User: The target is large ribosomal subunit protein uL14c from Helicosporidium sp. subsp. Simulium jonesii: MIQAQTILQVADNTGAKEIMCIRVLRGSSKKGARVGDIIVAVVKKTKKQTSVKKSEIVRAVIVRTRTTIHRANGMHLKFNENAAVLVTKELHPKGTRLFGPIPYECSEAGLNSIISLAPYII

The starting binder is this nanobody: EVQLVESGGGLVQPGGSLTLSCAASGFTSDIDLTAWYRQAPGKKRELVAFITDDGNTGYMDSVKGRFTISRDNAKNSVYLQMNSLRAEDTAVYYCAASFLDKEGLSWGQGTLVTVSS

Folding the sequences together gives this model.
């Protein structure tokens, strides 16, 4: 589960590399956040010369977690990282490319613009 | 529109204390969090501390245990209590507010803190 102060890797081409969760905007705010939830975060690490700056406050959608996702078909899914994609307030990706697998739980959360940019959906 | 006014900056000796204030006016009910940033000469602006509308706080590592952020909702003000000040804390300190339905931050004008003997 993603909570305040959790570090996430950024899975898009915005130039941000790491963000730290400040709070959960949608989802279980007191118990943590899961894939498809929206968070407010601070940028902790960036590549050089990027439009997204270190210490910037951003919104992000969680796209991968180390916590196991339990699907109705009995499948259990988890990742070796916590990852997020930066978004606008309208939940559109700030980047033009996403990296790595995107769980279809993001579609169930109404995040069609994220799904449309995903390199593959699992 | 929200307006943020910082105060409380000044010259202080190493080991001393200052309290910074950030008074907010305008449409303050939509503020999701308030943060203090600082910018030292020749450095990029960096997040120092934040407080959310529900009271959660966070601090950069170098100020933990020395700085305390707090809020007085009756006065629409956020405070940064800075103790055990060091020369490295010398910077212009900015108050910033984030909103649930608006991108980016609204910024104050900044208040200078100088830590020098």
């Amino acid at each position: 589960m993603i909570q305040a102060q959790t570090i996430l890797q950024v899975a898009d081409n915005t130039g941000a590399k790491e963000i730290m969760c400040i709070r959960v905007l949608r989802g279980s705010s007191k118990k943590g956040a899961r894939v498809g939830d929206i968070i407010v975060a601070v940028v902790k690490k960036t590549k050089k010369q990027t439009s997204v700056k270190k210490s910037e406050i951003v919104r992000a959608v969680i796209v991968r977690t180390r916590t196991t996702i339990h699907r109705a078909n009995g499948m259990h899914l988890k990742f070796n990282e916590n990852a997020a994609v930066l978004v606008t307030k309208e939940l559109h990706p700030k980047g033009t490319r996403l990296f790595g697998p995107i769980p279809y739980e993001c579609s169930e959360a109404g995040l069609n613009s994220i799904i449309s940019l995903a390199p593959y959906i699992i | 529109e929200v307006q943020l006014v910082e105060s409380g900056g000044g010259l202080v000796q190493p080991g001393g204390s200052l309290t910074l204030s950030c008074a907010a006016s305008g449409f303050t009910s939509d503020i999701d969090l308030t943060a203090w940033y600082r910018q030292a000469p020749g450095k990029k602006r960096e997040l120092v501390a934040f407080i959310t509308d529900d009271g959660n706080t966070g601090y950069m590592d170098s100020v933990k245990g020395r700085f305390t952020i707090s809020r007085d909702n009756a006065k629409n003000s956020v405070y940064l209590q800075m103790n055990s000040l060091r020369a490295e804390d010398t910077a212009v300190y900015y108050c910033a507010a984030s909103f649930l339905d608006k991108e980016g931050l609204s910024w104050g004008q900044g208040t200078l803190v100088t830590v020098s003997s």

How does it sit on the target?

Model: It lies across the target's strands and reaches a nearby loop. With each chain numbered sequentially, binder Leu33 and Phe50 rest on target Ile22, while binder Asp32, Thr52 and Asp53 surround target Arg23. Framework residues Tyr37 and Leu47 meet target Ser55, and CDR3 runs along target Ile57, Arg59, Thr88 and Lys89. Every structure and binding effect here comes from computation, not experiment.

User: In CDR2, Thr52 lies against target Arg23 and Thr57 grazes target Gln5. Might the T52Q+T57Y mutant be expected to bind more poorly?

Model: Yes, far poorer binding is expected. No reliable pose emerges, so the new contacts are unknown. Both side chains grow, and either might crowd the interface.

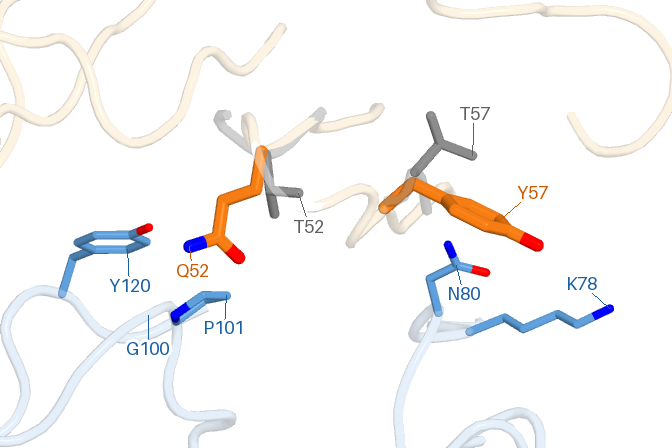
T52Q+T57Y near target Lys78, Asn80 and Tyr120, with the old binder overlaid on the new pose, old side chains gray, new ones orange and target residues blue. These views use one predicted model apiece and draw its polar contacts as dashes; the text goes by what most predictions agree on, which may be fewer bonds.

User: Asp32 in CDR1 forms a salt bridge with target Arg23, and Asp101 in CDR3 has a backbone hydrogen bond to target Lys89. True or false: D32E+D101T would cost some binding.

Model: True, binding is predicted to drop. The mutant cannot be placed with confidence. A longer acid at 32 or the missing charge at 101 could be responsible.

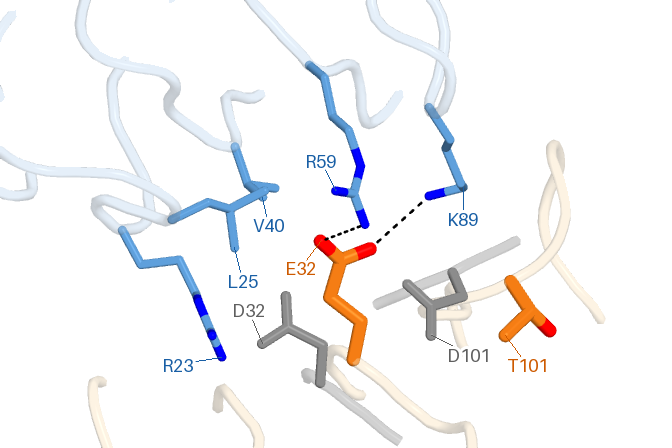
D32E+D101T with target Arg23, Arg59 and Lys89.

User: Leu100 and Asp101 make backbone hydrogen bonds to target Arg59 and Lys89, respectively. Does L100R+D101Y leave binding unchanged?

Model: No, predicted binding goes down sharply, and the pose is uncertain. Adding a positive charge while removing a negative one may suit this arginine-rich surface poorly.

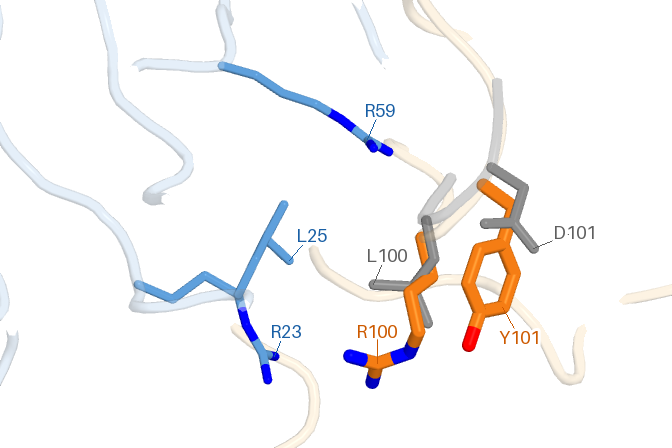
L100R+D101Y with target Arg23, Leu25 and Arg59.

User: Asp32 pairs with target Arg23, while Thr57 only brushes target Gln5. Does D32E+T57I cost us anything?

Model: Yes, modelled binding is weaker, so the starting design remains the current lead. Without a dependable pose, contacts cannot explain the loss.

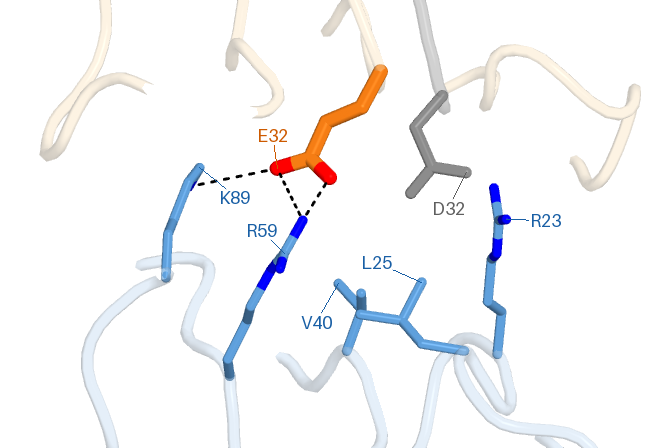
D32E with target Arg23, Leu25 and Val40.

User: In CDR3, Ser98 scarcely reaches target Ile57, and Asp101 has its backbone bond to target Lys89. Suppose S98F+D101Y were introduced. What would happen to binding?

Model: It is predicted to improve greatly, making this the current lead. Phe98 settles against target Val40, Ile57 and Arg59, while Tyr101 only skims target Arg59 and Lys89. That arginine also gains a backbone hydrogen bond from binder Lys102 and a salt bridge with binder Glu103. The phenyl ring plausibly covers a hydrophobic patch that serine leaves open, though neither mutation is tested alone.

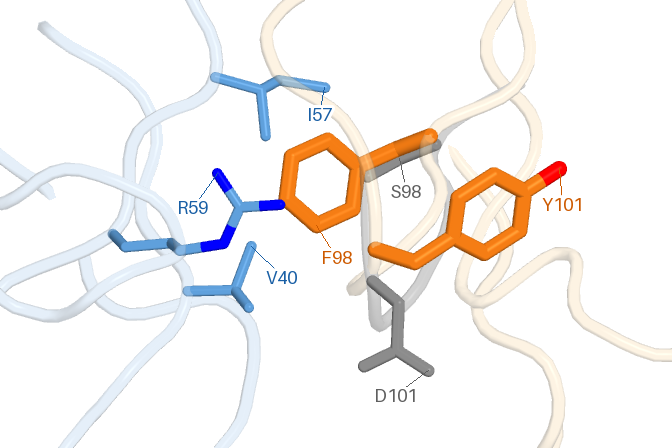
S98F+D101Y with target Val40, Ile57 and Arg59.

User: Leu33 in CDR1 now touches target Ile22 and Ile57, and binder Thr57 still grazes target Gln5. Might L33V+T57I be expected to bind more poorly?

Model: No; predicted binding is similar, and the current lead stays. Val33 keeps only target Ile22. Binder Asp54 gains contact with target Arg23, and binder Asn56 bonds to the target's Ile22 backbone, but the framework loosens around target Ser55. These shifts may cancel.

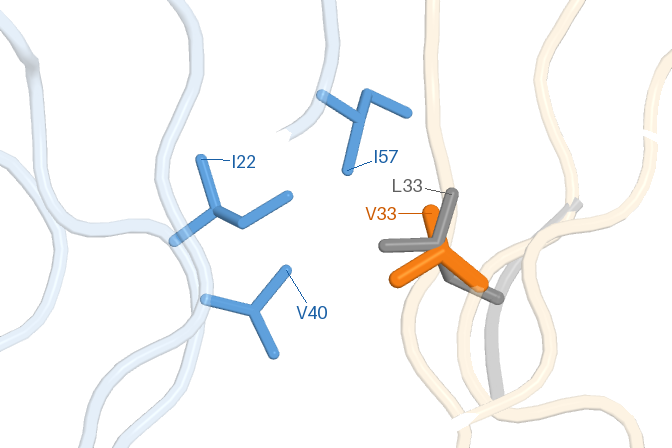
L33V with target Ile22, Val40 and Ile57.

User: Asp32 and CDR2's Asp53 both form salt bridges with target Arg23. True or false: D32E+D53W would cost some binding.

Model: True, a loss is predicted. Glu32 keeps its bridge and reaches target Leu25, whereas Trp53 leans on target Arg23 without pairing with its charge. Losing that acid may be the cost, even though binder Asp54 picks up a bridge to the same arginine.

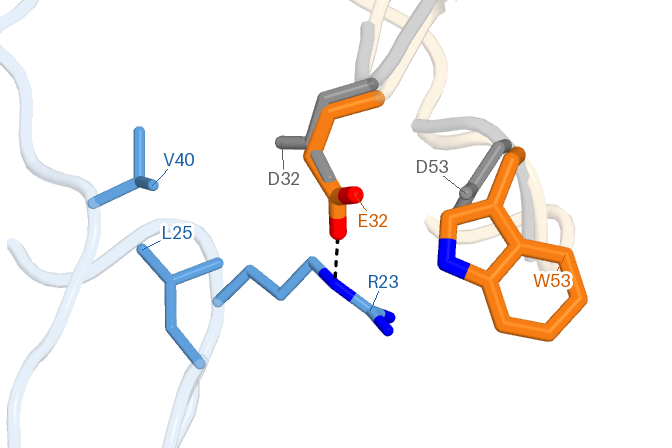
D32E+D53W with target Arg23, Leu25 and Val40.

User: In CDR3, Phe99 has a backbone bond to target Arg59. Glu103 bridges to that arginine, contacts target Thr88 and Lys89, and bonds to the latter's backbone. Does F99L+E103W leave binding unchanged?

Model: No, computed binding falls steeply, with no trustworthy pose. Tryptophan cannot replace glutamate's charge pairing, a plausible cause, although this pair alone cannot assign blame.

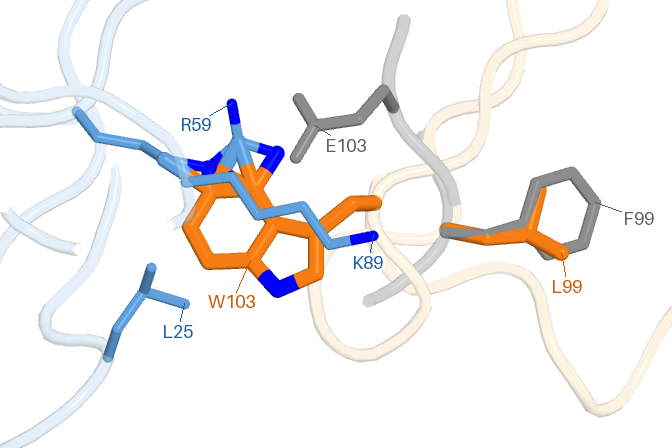
F99L+E103W with target Leu25, Arg59 and Lys89, the old binder overlaid on the new pose.

User: Asp32 pairs with target Arg23, while Gly58 in CDR2 has no consistent partner. Does D32E+G58Y cost us anything?

Model: No cost is predicted; binding holds. Glu32 keeps the salt bridge, and Tyr58 rests on target Met20 and hydrogen-bonds to target Lys44. Why these additions bring no gain is unclear, and neither mutation is kept.

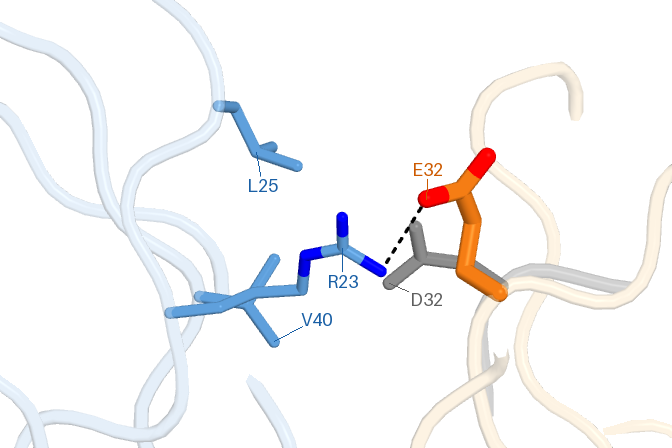
D32E with target Arg23, Leu25 and Val40.

User: Leu100 touches target Leu25 and bonds through its backbone to target Arg59. Suppose L100E were introduced. What would happen?

Model: Probably little change in modelled binding, so the current lead stands. Glu100 keeps the backbone bond and forms a salt bridge with target Arg26, while binder Asp32 loses its bridge to target Arg23. One charge pair may simply replace another.

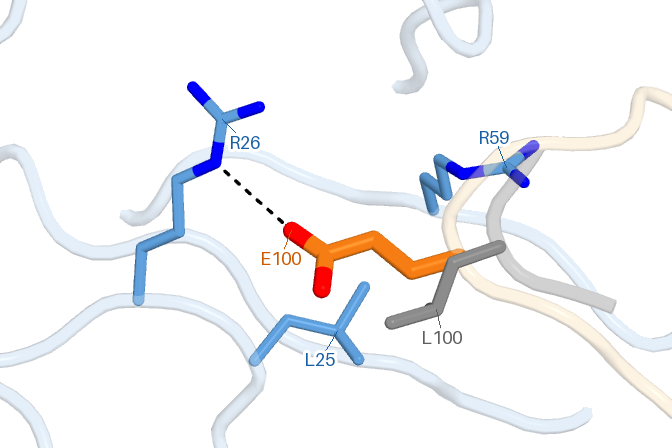
L100E with target Leu25, Arg26 and Arg59.

User: Thr52 sits against target Arg23. Might T52Q alone be expected to bind more poorly?

Model: Yes, much poorer binding is expected, and no convincing pose remains. Compact, branched threonine probably fits a space that the longer glutamine cannot. This mutation could also account for the T52Q+T57Y result.

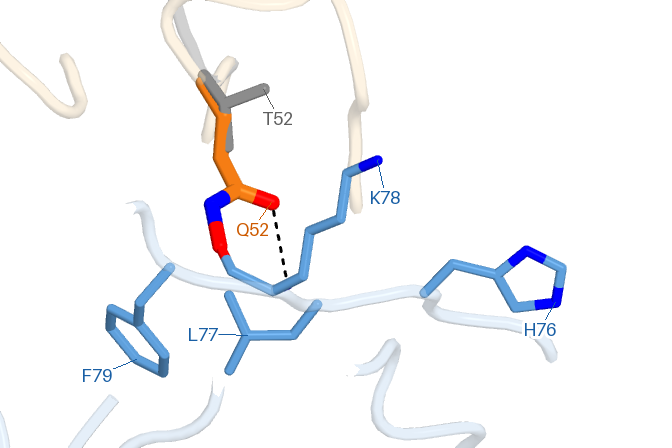
T52Q near target His76, Leu77, Lys78 and Phe79, the old binder overlaid on the new pose.

User: Asp32 has its salt bridge to target Arg23, and Thr57 its glancing contact with target Gln5. True or false: D32L+T57I would cost some binding.

Model: False; it gains slightly in predicted binding and becomes the current lead. Leu32 lies against target Leu25, which binder Leu100 releases, and binder Asp54 takes over the bridge to target Arg23. The new Ile57 still hardly meets target Gln5. A hydrophobic contact at 32 may help when another acid serves the arginine, though the two mutations are not separated here.

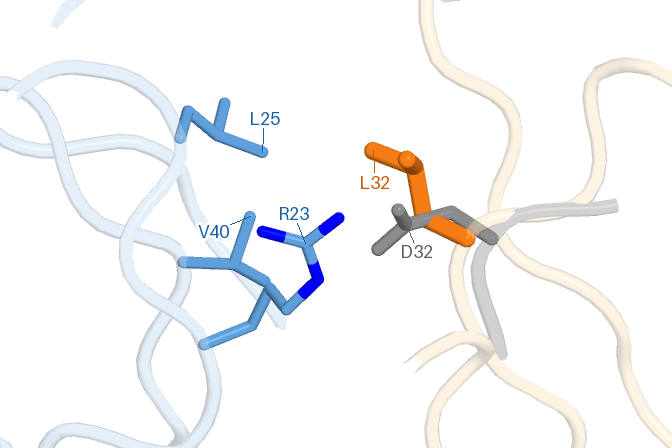
D32L with target Arg23, Leu25 and Val40.

User: Phe99 and Lys102 both make backbone hydrogen bonds to target Arg59. Does F99H+K102R leave binding unchanged?

Model: Yes, essentially unchanged in the prediction, so neither is carried forward. Both bonds persist, presumably because main-chain contacts depend little on the side chain. Binder Glu103 loses its salt bridge to target Arg59 without evident penalty.

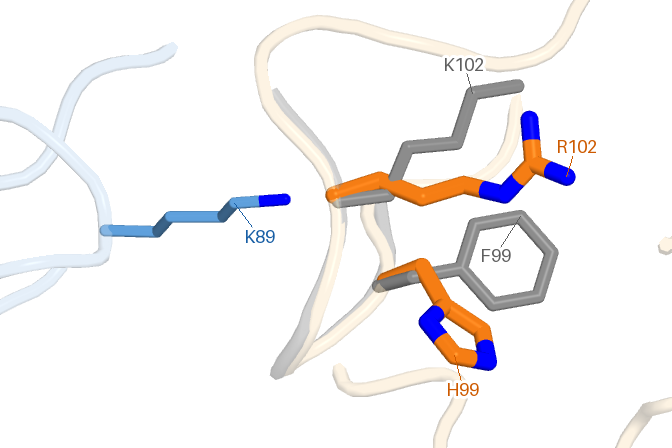
F99H+K102R with target Lys89.

User: Leu33 contacts target Ile22 and Ile57. Glu103 engages target Arg59, Thr88 and Lys89, but sits near the like charge of target Glu90. Does L33M+E103Y cost us anything?

Model: Yes, a large loss of binding is predicted. Met33 keeps both isoleucine contacts. Tyr103 touches target Lys89 and hydrogen-bonds to target Glu90, but gives up the target's Arg59, Thr88 and Lys89 backbone. Binder Thr52 and Phe98 also slip off target Arg23 and Arg59, respectively. Since the previous mutant tolerates losing the bridge, glutamate's wider fit against the loop may matter more, though methionine could contribute to the loss.

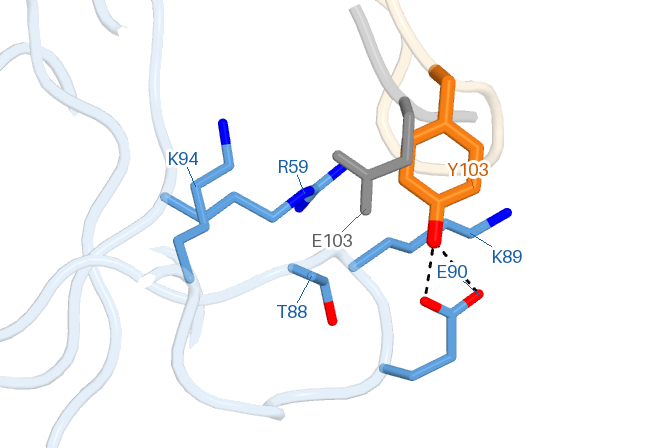
E103Y with target Arg59, Thr88, Lys89 and Glu90.

User: Phe99 meets target Arg59 through its backbone. Suppose F99L were introduced alone. What would happen?

Model: Little change in binding is expected, and the current lead stays. Leu99 preserves the backbone bond, so the ring appears dispensable. That points to tryptophan as the problem in F99L+E103W, although that mutant comes from an earlier lead.

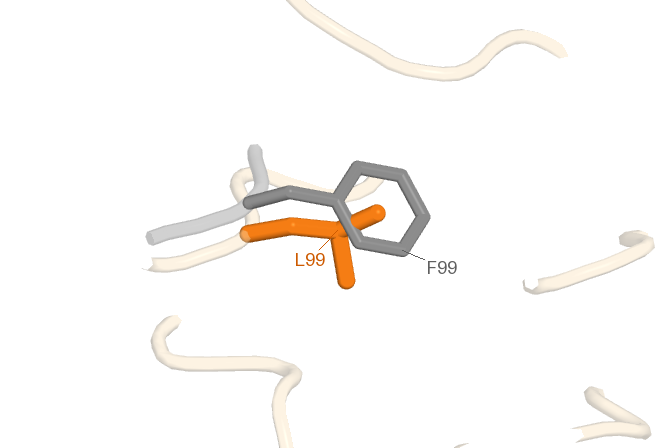
F99L, with no target residue near enough to be drawn.

User: Leu33 rests on target Ile22 and Ile57, and Leu100 has its backbone bond to target Arg59. Might L33W+L100D be expected to bind more poorly?

Model: Yes, far poorer binding is expected, and the binder has no reliable placement. Glutamate is tolerated at 100, so an oversized tryptophan at 33 is the likelier cause, though the shorter aspartate may behave differently.

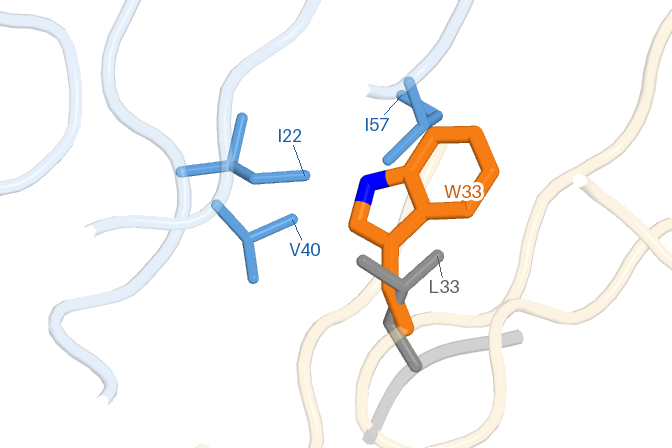
L33W with target Ile22, Val40 and Ile57.

User: Leu33 has those same two target isoleucines as partners. True or false: L33V alone would cost some binding.

Model: False; it gains predicted binding and becomes the current lead. Val33 touches both target Ile22 and Ile57, and binder Thr52 now reaches target Ile22 too. The smaller side chain may let the loops sit closer. This design differs from the neutral L33V+T57I mutant only by having Leu32, so valine's benefit seems to depend on its surroundings.

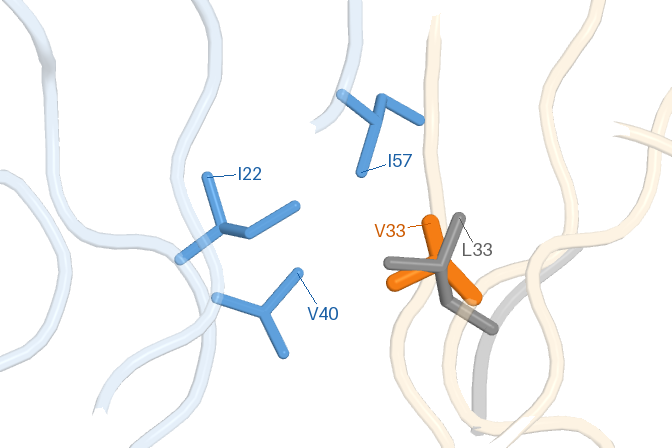
L33V with target Ile22, Val40 and Ile57.

User: Which design ranks best overall?

Model: The one carrying D32L+L33V+T57I+S98F+D101Y, which has a confidently modelled interface and is predicted to bind far better than the start: EVQLVESGGGLVQPGGSLTLSCAASGFTSDILVTAWYRQAPGKKRELVAFITDDGNIGYMDSVKGRFTISRDNAKNSVYLQMNSLRAEDTAVYYCAAFFLYKEGLSWGQGTLVTVSS

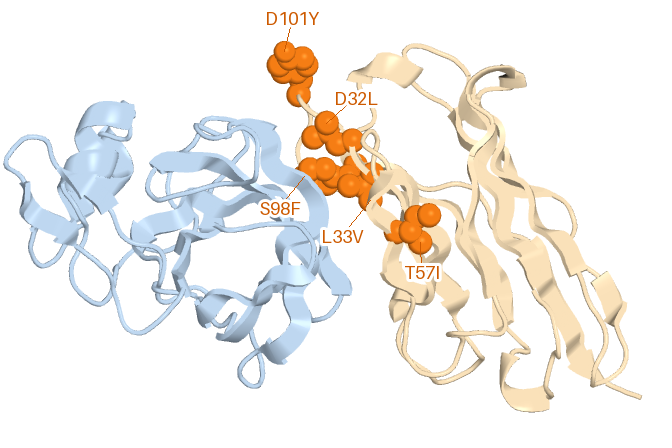
The whole final complex, with the target pale blue, the binder pale orange and side chains that differ from the start as orange spheres.

User: What does this target want from a binder?

Model: The predictions favor hydrophobic side chains on its strands and acids beside its arginines. Binder Phe98 covers target Val40, Ile57 and Arg59, compact Val33 fits target Ile22 and Ile57, Leu32 meets target Leu25, and Phe50 covers target Met20 and Ile22. Around target Arg23, they favor a small threonine at binder position 52 and aspartates at 53 and 54. Binder positions 99, 100 and 102 hold target Arg59 through the backbone and accept some side-chain variety, while Glu103 links that arginine to the target's Thr88 and Lys89.

The clearest thing to avoid in the binder is glutamine at 52. On the weaker evidence of paired mutations, the predictions also disfavor aromatics at 103, tryptophan at 33 or 53, and arginine at 100.